We start from an antibody Fv modelled against a UPF0033 domain-containing protein from Sulfolobaceae.

Here is the Fv: VH: QVQLQESGPGLVKPSETLSLTCTVSGFSISDSFLHWVRQAPGKGLEWLGVIILSVVTYYNTPFTSRLTISVDTSKNQFSLKLSSVTAADTAVYYCARSIYSAFDHWGQGTLVTVSS VL: EIVLTQSPDFQSVTPKEKVTITCRASQSVRNYLHWYQQKPDQSPKLLIKHASTLESGIPSRFSGSGSGTDFTLTINSLEAEDAATYYCQQWYRTLATFGQGTKLEIK

And here is its target: MGDKIKSTKPDVTLDLRGEPCPEPQIEIVKMLNHMKEGQVLEILSDDEPAELSIPVICESRGYPCEIERQGNTFRIRILKTK

Structure prediction before any mutation:
Amino acid sequence: MGDKIKSTKPDVTLDLRGEPCPEPQIEIVKMLNHMKEGQVLEILSDDEPAELSIPVICESRGYPCEIERQGNTFRIRILKTK
Amino acid sequence: QVQLQESGPGLVKPSETLSLTCTVSGFSISDSFLHWVRQAPGKGLEWLGVIILSVVTYYNTPFTSRLTISVDTSKNQFSLKLSSVTAADTAVYYCARSIYSAFDHWGQGTLVTVSS
Amino acid sequence: EIVLTQSPDFQSVTPKEKVTITCRASQSVRNYLHWYQQKPDQSPKLLIKHASTLESGIPSRFSGSGSGTDFTLTINSLEAEDAATYYCQQWYRTLATFGQGTKLEIK
């Protein structure tokens, strides 16, 4: 599960840089609801509250989640397991 | 059709905990942003806090030590608890839903009076 | 905290006149600014979302404009039923806030 996130090209990439809370949280849930089990969502964000909240949202839904920081940008990858 | 309805005691004694429940219908509580807002008599609207997607809470700064917002998804309800109340907490309390950042549906409001 | 300051606090207006209410944010909220109408003993009703988008079911005499820090709600040709208190609201970051309200009375 976690290894698949790191080694797999994402199926969908959302660039949400410049979007503050609550916008990133809304868009991520909308996209995950449209995606299929086994797909990987990648998100680009620069909103600090989203960096803190998205992993909690993922954990509550059972989705493995990885965060990589590149300067002011957070690259978040989410595996839709269900 | 989307509906929200507040319920709870209308009278609370000082220093006790104000406890309210909002029962919702017509939408999924776990995919929603759900807020508490209050209005003291003759005053403006004051945002208290939000529960995001049933798991993440943000509270307005003056309330961070006294306010808890929680969810019971099986009952389609979310709740407010405000501890250590004083007369300043007397207000009409509203629950509301947001789609994005706008509050598109509101409950009818319930008056809570804090008095000896 | 982002403070929203409305102007005026109160206005008495003759029917059929144009009414303008302003909302100033202490820092940019982009277009995450919304307008509500509240009549006595009622819950607020969303009028305008995202600065300028009219909510479904709201009469076209209501309009909104602005972005960043300066916003305006306009009522063209005021009707008696528009007597109410109007609030602006933002949720651009983690904390939402409301303006202090503008009360409109007829005549």

Every structure and binding effect here comes from a prediction, not an experiment. H: and L: mark the antibody's heavy and light chains, target residues carry no prefix, and each chain is numbered sequentially.

The heavy chain sits on the target's helices. Its CDR-H2 covers V29, V56 and I57, H:F33 and H:Y100 lean on I26, and H:D31 forms a salt bridge with R61. The light chain takes the stretch from E19 to P22, where a loop runs into a helix, and also reaches P49.

Our first mutant combines H:L53Y with L:G93's arrival in place of arginine, the swap L:R93G, and its predicted affinity is far higher than that of the start. In CDR-H2, tyrosine keeps leucine's contacts with V29 and I57, lies against Q25 and hydrogen bonds to its backbone, while H:F33 lets go of Q25. In CDR-L3, arginine only grazes C21, whereas glycine makes a main-chain hydrogen bond with it. Either swap could account for the gain, and both carry forward.

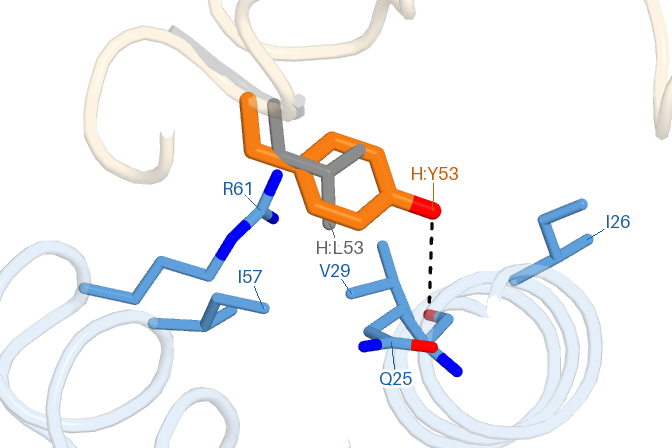
H:L53Y beside Q25, I26, V29, I57 and R61, with the old side chain gray, the new one orange and target residues blue. Throughout, dashed lines are the polar contacts of just the one model drawn; only those that persist from model to model count as bonds in the text.

Now we pair H:Y53F with L:T94G. This mutant badly underperforms the best design so far in silico. It cannot be placed reliably on the target, so we reason from what is removed: the hydroxyl that presumably bonds to Q25, and the CDR-L3 threonine side chain resting on C21 and P49.

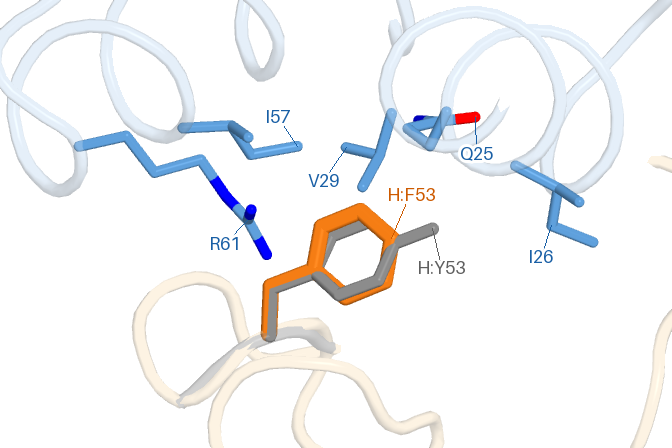
H:Y53F laid onto the earlier design's pose, near Q25, V29 and I57.

Take H:Y53F with L:G93R instead, and predicted affinity decreases sharply. The binding mode is again uncertain. Phenylalanine cannot supply the hydrogen bond to Q25, and the returning arginine may disturb the one to C21, but we cannot separate their effects.

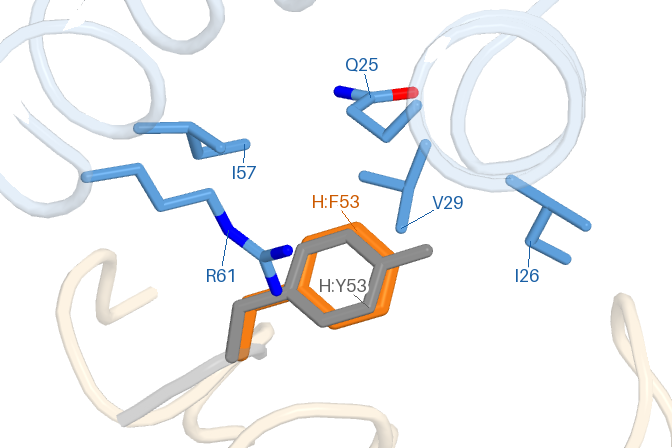
H:Y53F among Q25, I26, V29, I57 and R61.

The neighbouring CDR-L3 swaps L:Y92W and L:G93Y are predicted to be very damaging together. Beforehand, the tyrosine lies against P20 and the glycine bonds to C21. No trustworthy structure emerges afterwards, though two enlarged side chains could plausibly crowd this target loop.

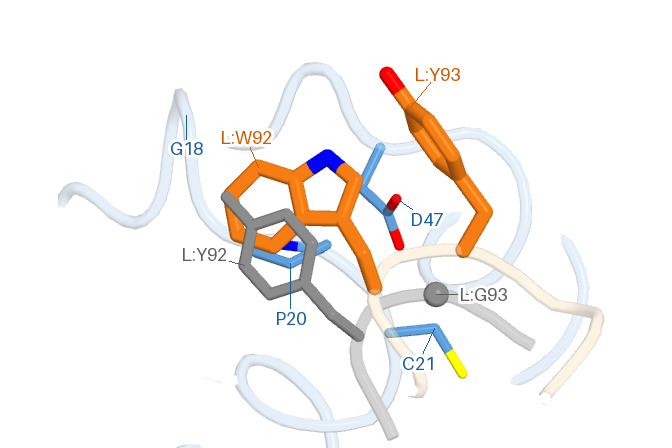
L:Y92W and L:G93Y with G18, P20, C21 and D47.

With L:T94F alone, the mutant is far inferior by the score. Threonine fits against C21 and P49, and a phenyl ring may be too large for that spot. That remains a guess, since the prediction settles on no clear complex.

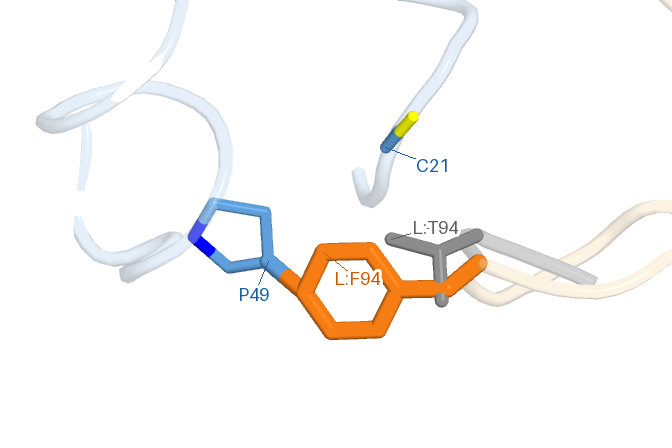
L:T94F next to C21 and P49.

Combining H:Y53W with L:G93R gives much lower predicted affinity, and no dependable placement. Tryptophan is bulkier than tyrosine and holds its hydrogen-bond donor elsewhere, so it may miss Q25. The arginine, however, could also be responsible, by upsetting the bond to C21.

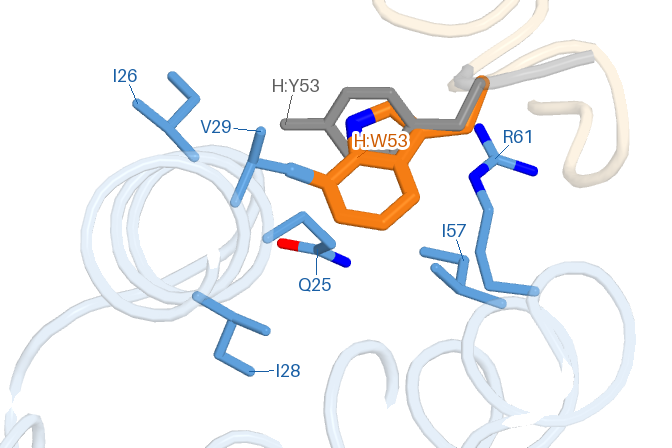
H:Y53W surrounded by Q25, I26, I28, V29, I57 and R61.

What about H:Y53V by itself? Predicted affinity decreases steeply. The new contacts are unknown, but valine's short side chain cannot hydrogen bond and probably cannot span Q25, V29 and I57. This single swap shows that the position matters in its own right.

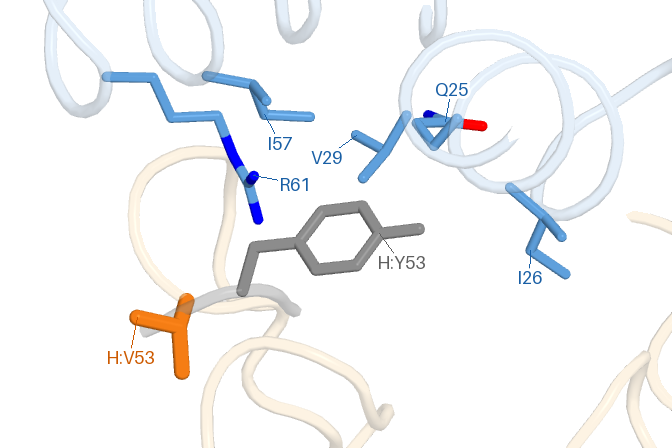
H:Y53V laid onto the earlier design's pose, facing Q25, V29 and I57.

Over in CDR-L1, L:Y32R outperforms the best design so far in silico. Tyrosine offers a hydrogen bond to E19, while arginine forms salt bridges with both E19 and E23. A long, positively charged side chain seems well matched to this acidic patch. We keep it, alongside H:L53Y and L:R93G.

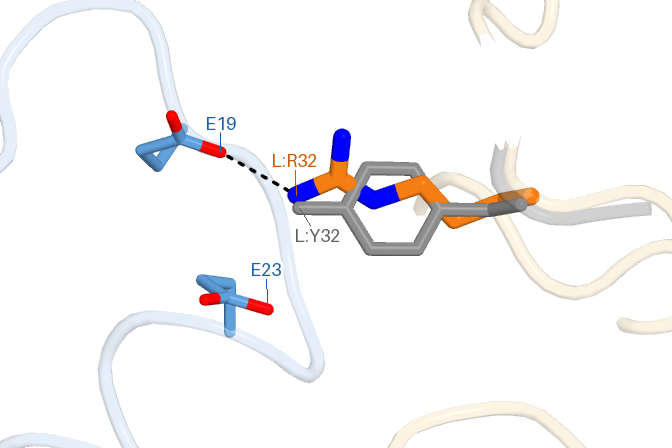
L:Y32R with the target's E19 and E23.

On that background, L:W91H is predicted to be highly damaging. This CDR-L3 tryptophan rests on P22, whereas histidine merely brushes P49. The binder shifts, losing the salt bridge from L:R32 to E19 and the hydrogen bond from H:Y100 to K30. Prolines sit well against broad aromatic faces, and this pairing may anchor the whole orientation.

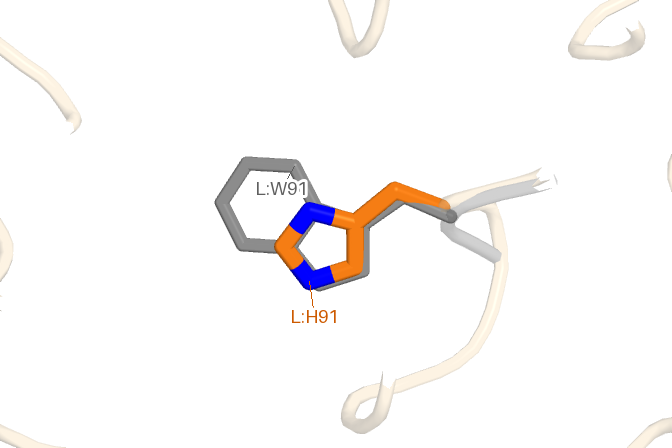
L:W91H with the old binder laid onto the new pose, and no target residue close enough to be drawn.

Next door we try L:Y92A, and predicted affinity is far lower. The tyrosine covers P20, but alanine makes only glancing contact with P20 and C21. H:Y58 gains a hydrogen bond to the backbone of P49, apparently too little to repay the loss of a ring against proline.

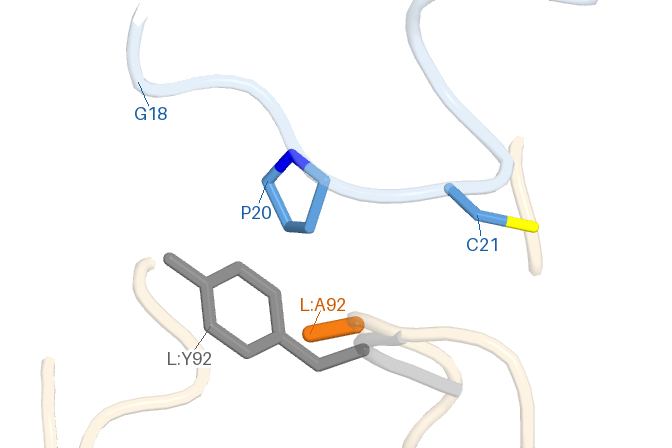
L:Y92A alongside G18, P20 and C21.

Back in CDR-H2, the H:V56T mutant underperforms by a wide margin in silico. In the best design so far, this valine meets the target's S53, V56 and I57. Threonine retains only S53, although H:Y58 again picks up the bond to P49. The two side chains are nearly the same shape, so the likely cost is trading a methyl for a hydroxyl on a largely hydrophobic surface.

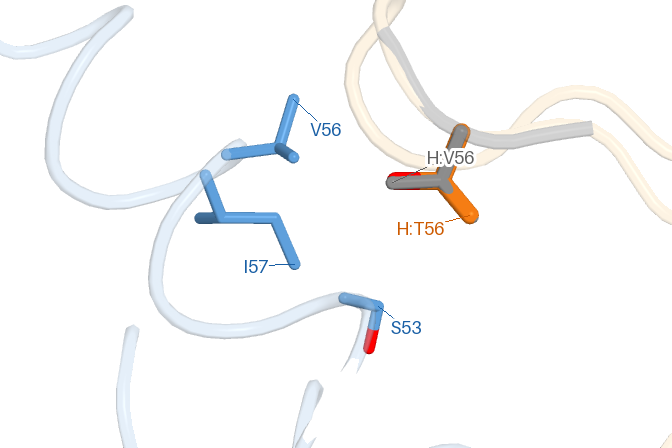
H:V56T opposite the target's S53, V56 and I57.

Here is L:G93Y on its own, and it is much inferior by the score. Glycine bonds to the backbone of C21, while the tyrosine mutant has no convincing docked arrangement. Perhaps that close approach needs glycine's small size or flexibility, which would also fit the mutants carrying arginine here.

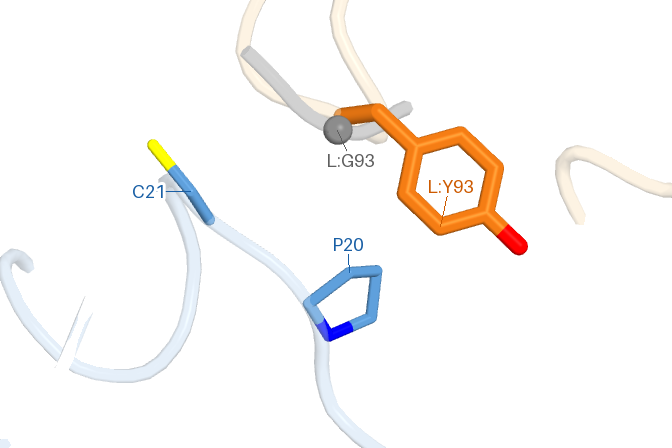
L:G93Y close to P20 and C21.

When H:V55I comes with H:S101R, predicted affinity decreases greatly. The CDR-H2 valine nestles against the target's V56, I57 and S60, and the CDR-H3 serine has no consistent partner. Both swaps add bulk and one adds charge, but with the mutant's position unresolved, the contacts cannot tell us which is at fault.

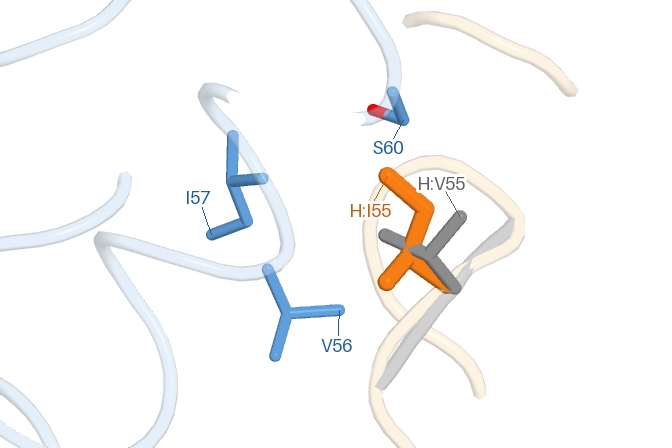
H:V55I laid onto the earlier design's pose, by the target's V56, I57 and S60.

In CDR-H1, H:D31G is predicted to be severely damaging. Aspartate pairs with the positive charge of R61, and glycine hardly reaches that residue. The lost salt bridge is the simplest explanation, though a more flexible loop might contribute.

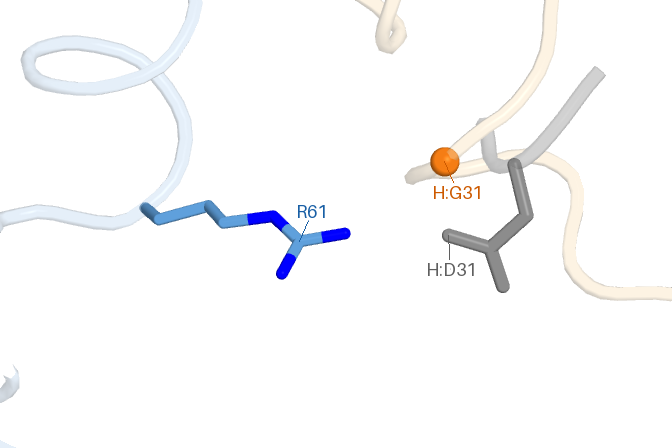
H:D31G across from R61.

Turning to CDR-H3, we make H:Y100T, and predicted affinity increases. Tyrosine leans on I26 and hydrogen bonds to E27 and K30, whereas threonine just skims I26. Elsewhere, L:R30 gains a hydrogen bond to the backbone of G18 and L:R32 settles against E23, while H:V56 loses I57 and L:T94 loses C21. The smaller residue may let CDR-L1 seat more closely, but the contacts do not clearly explain the gain. This swap stays.

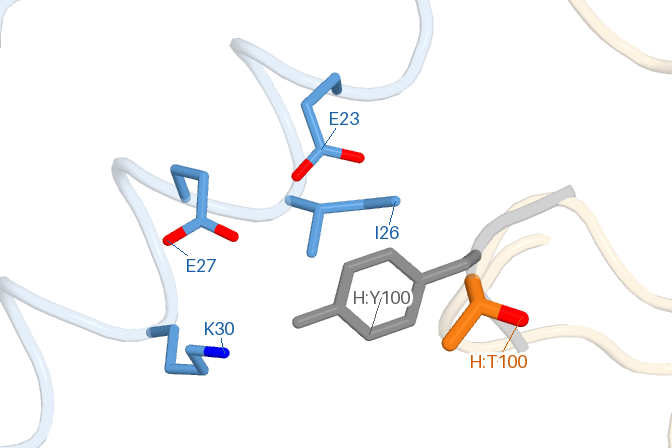
H:Y100T with E23, I26, E27 and K30.

The best design overall therefore carries H:L53Y, H:Y100T, L:Y32R and L:R93G. It far outperforms the start in silico, and its interface is predicted with confidence.

Its sequence is: VH: QVQLQESGPGLVKPSETLSLTCTVSGFSISDSFLHWVRQAPGKGLEWLGVIIYSVVTYYNTPFTSRLTISVDTSKNQFSLKLSSVTAADTAVYYCARSITSAFDHWGQGTLVTVSS VL: EIVLTQSPDFQSVTPKEKVTITCRASQSVRNRLHWYQQKPDQSPKLLIKHASTLESGIPSRFSGSGSGTDFTLTINSLEAEDAATYYCQQWYGTLATFGQGTKLEIK

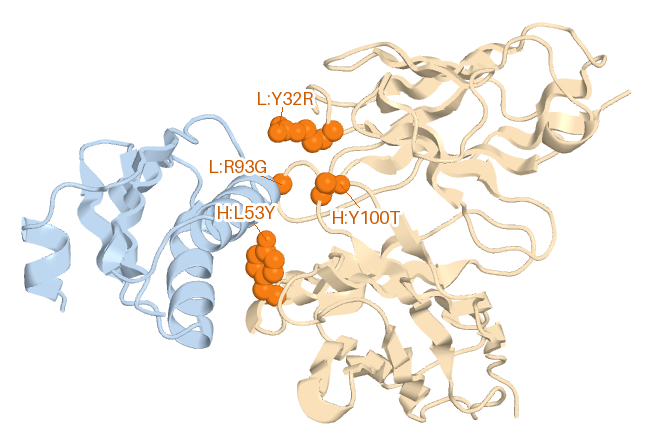
The whole final complex, with the target pale blue, the binder pale orange and side chains that differ from the start as orange spheres.

So what does this target want? On its helices, the predictions favor H:Y53, which combines hydrophobic contact at V29 and I57 with a hydrogen bond to the backbone of Q25. Compact nonpolar H:V55 and H:V56 sit beside it, with the clearer evidence for H:V56. They also favor complementary charges: acidic H:D31 for R61, and basic L:R32 for E19 and E23, joined at E19 by L:R30.

From P20 to P22, they favor the large aromatics L:W91 and L:Y92 against the prolines, L:G93 for the backbone bond to C21, and the modest L:T94 toward P49. At H:100, threonine is preferred to tyrosine despite touching less. What they argue against is shrinking H:Y53 or the CDR-L3 aromatics, putting bulk at L:93 or L:94, making H:56 polar, and removing the charge at H:31.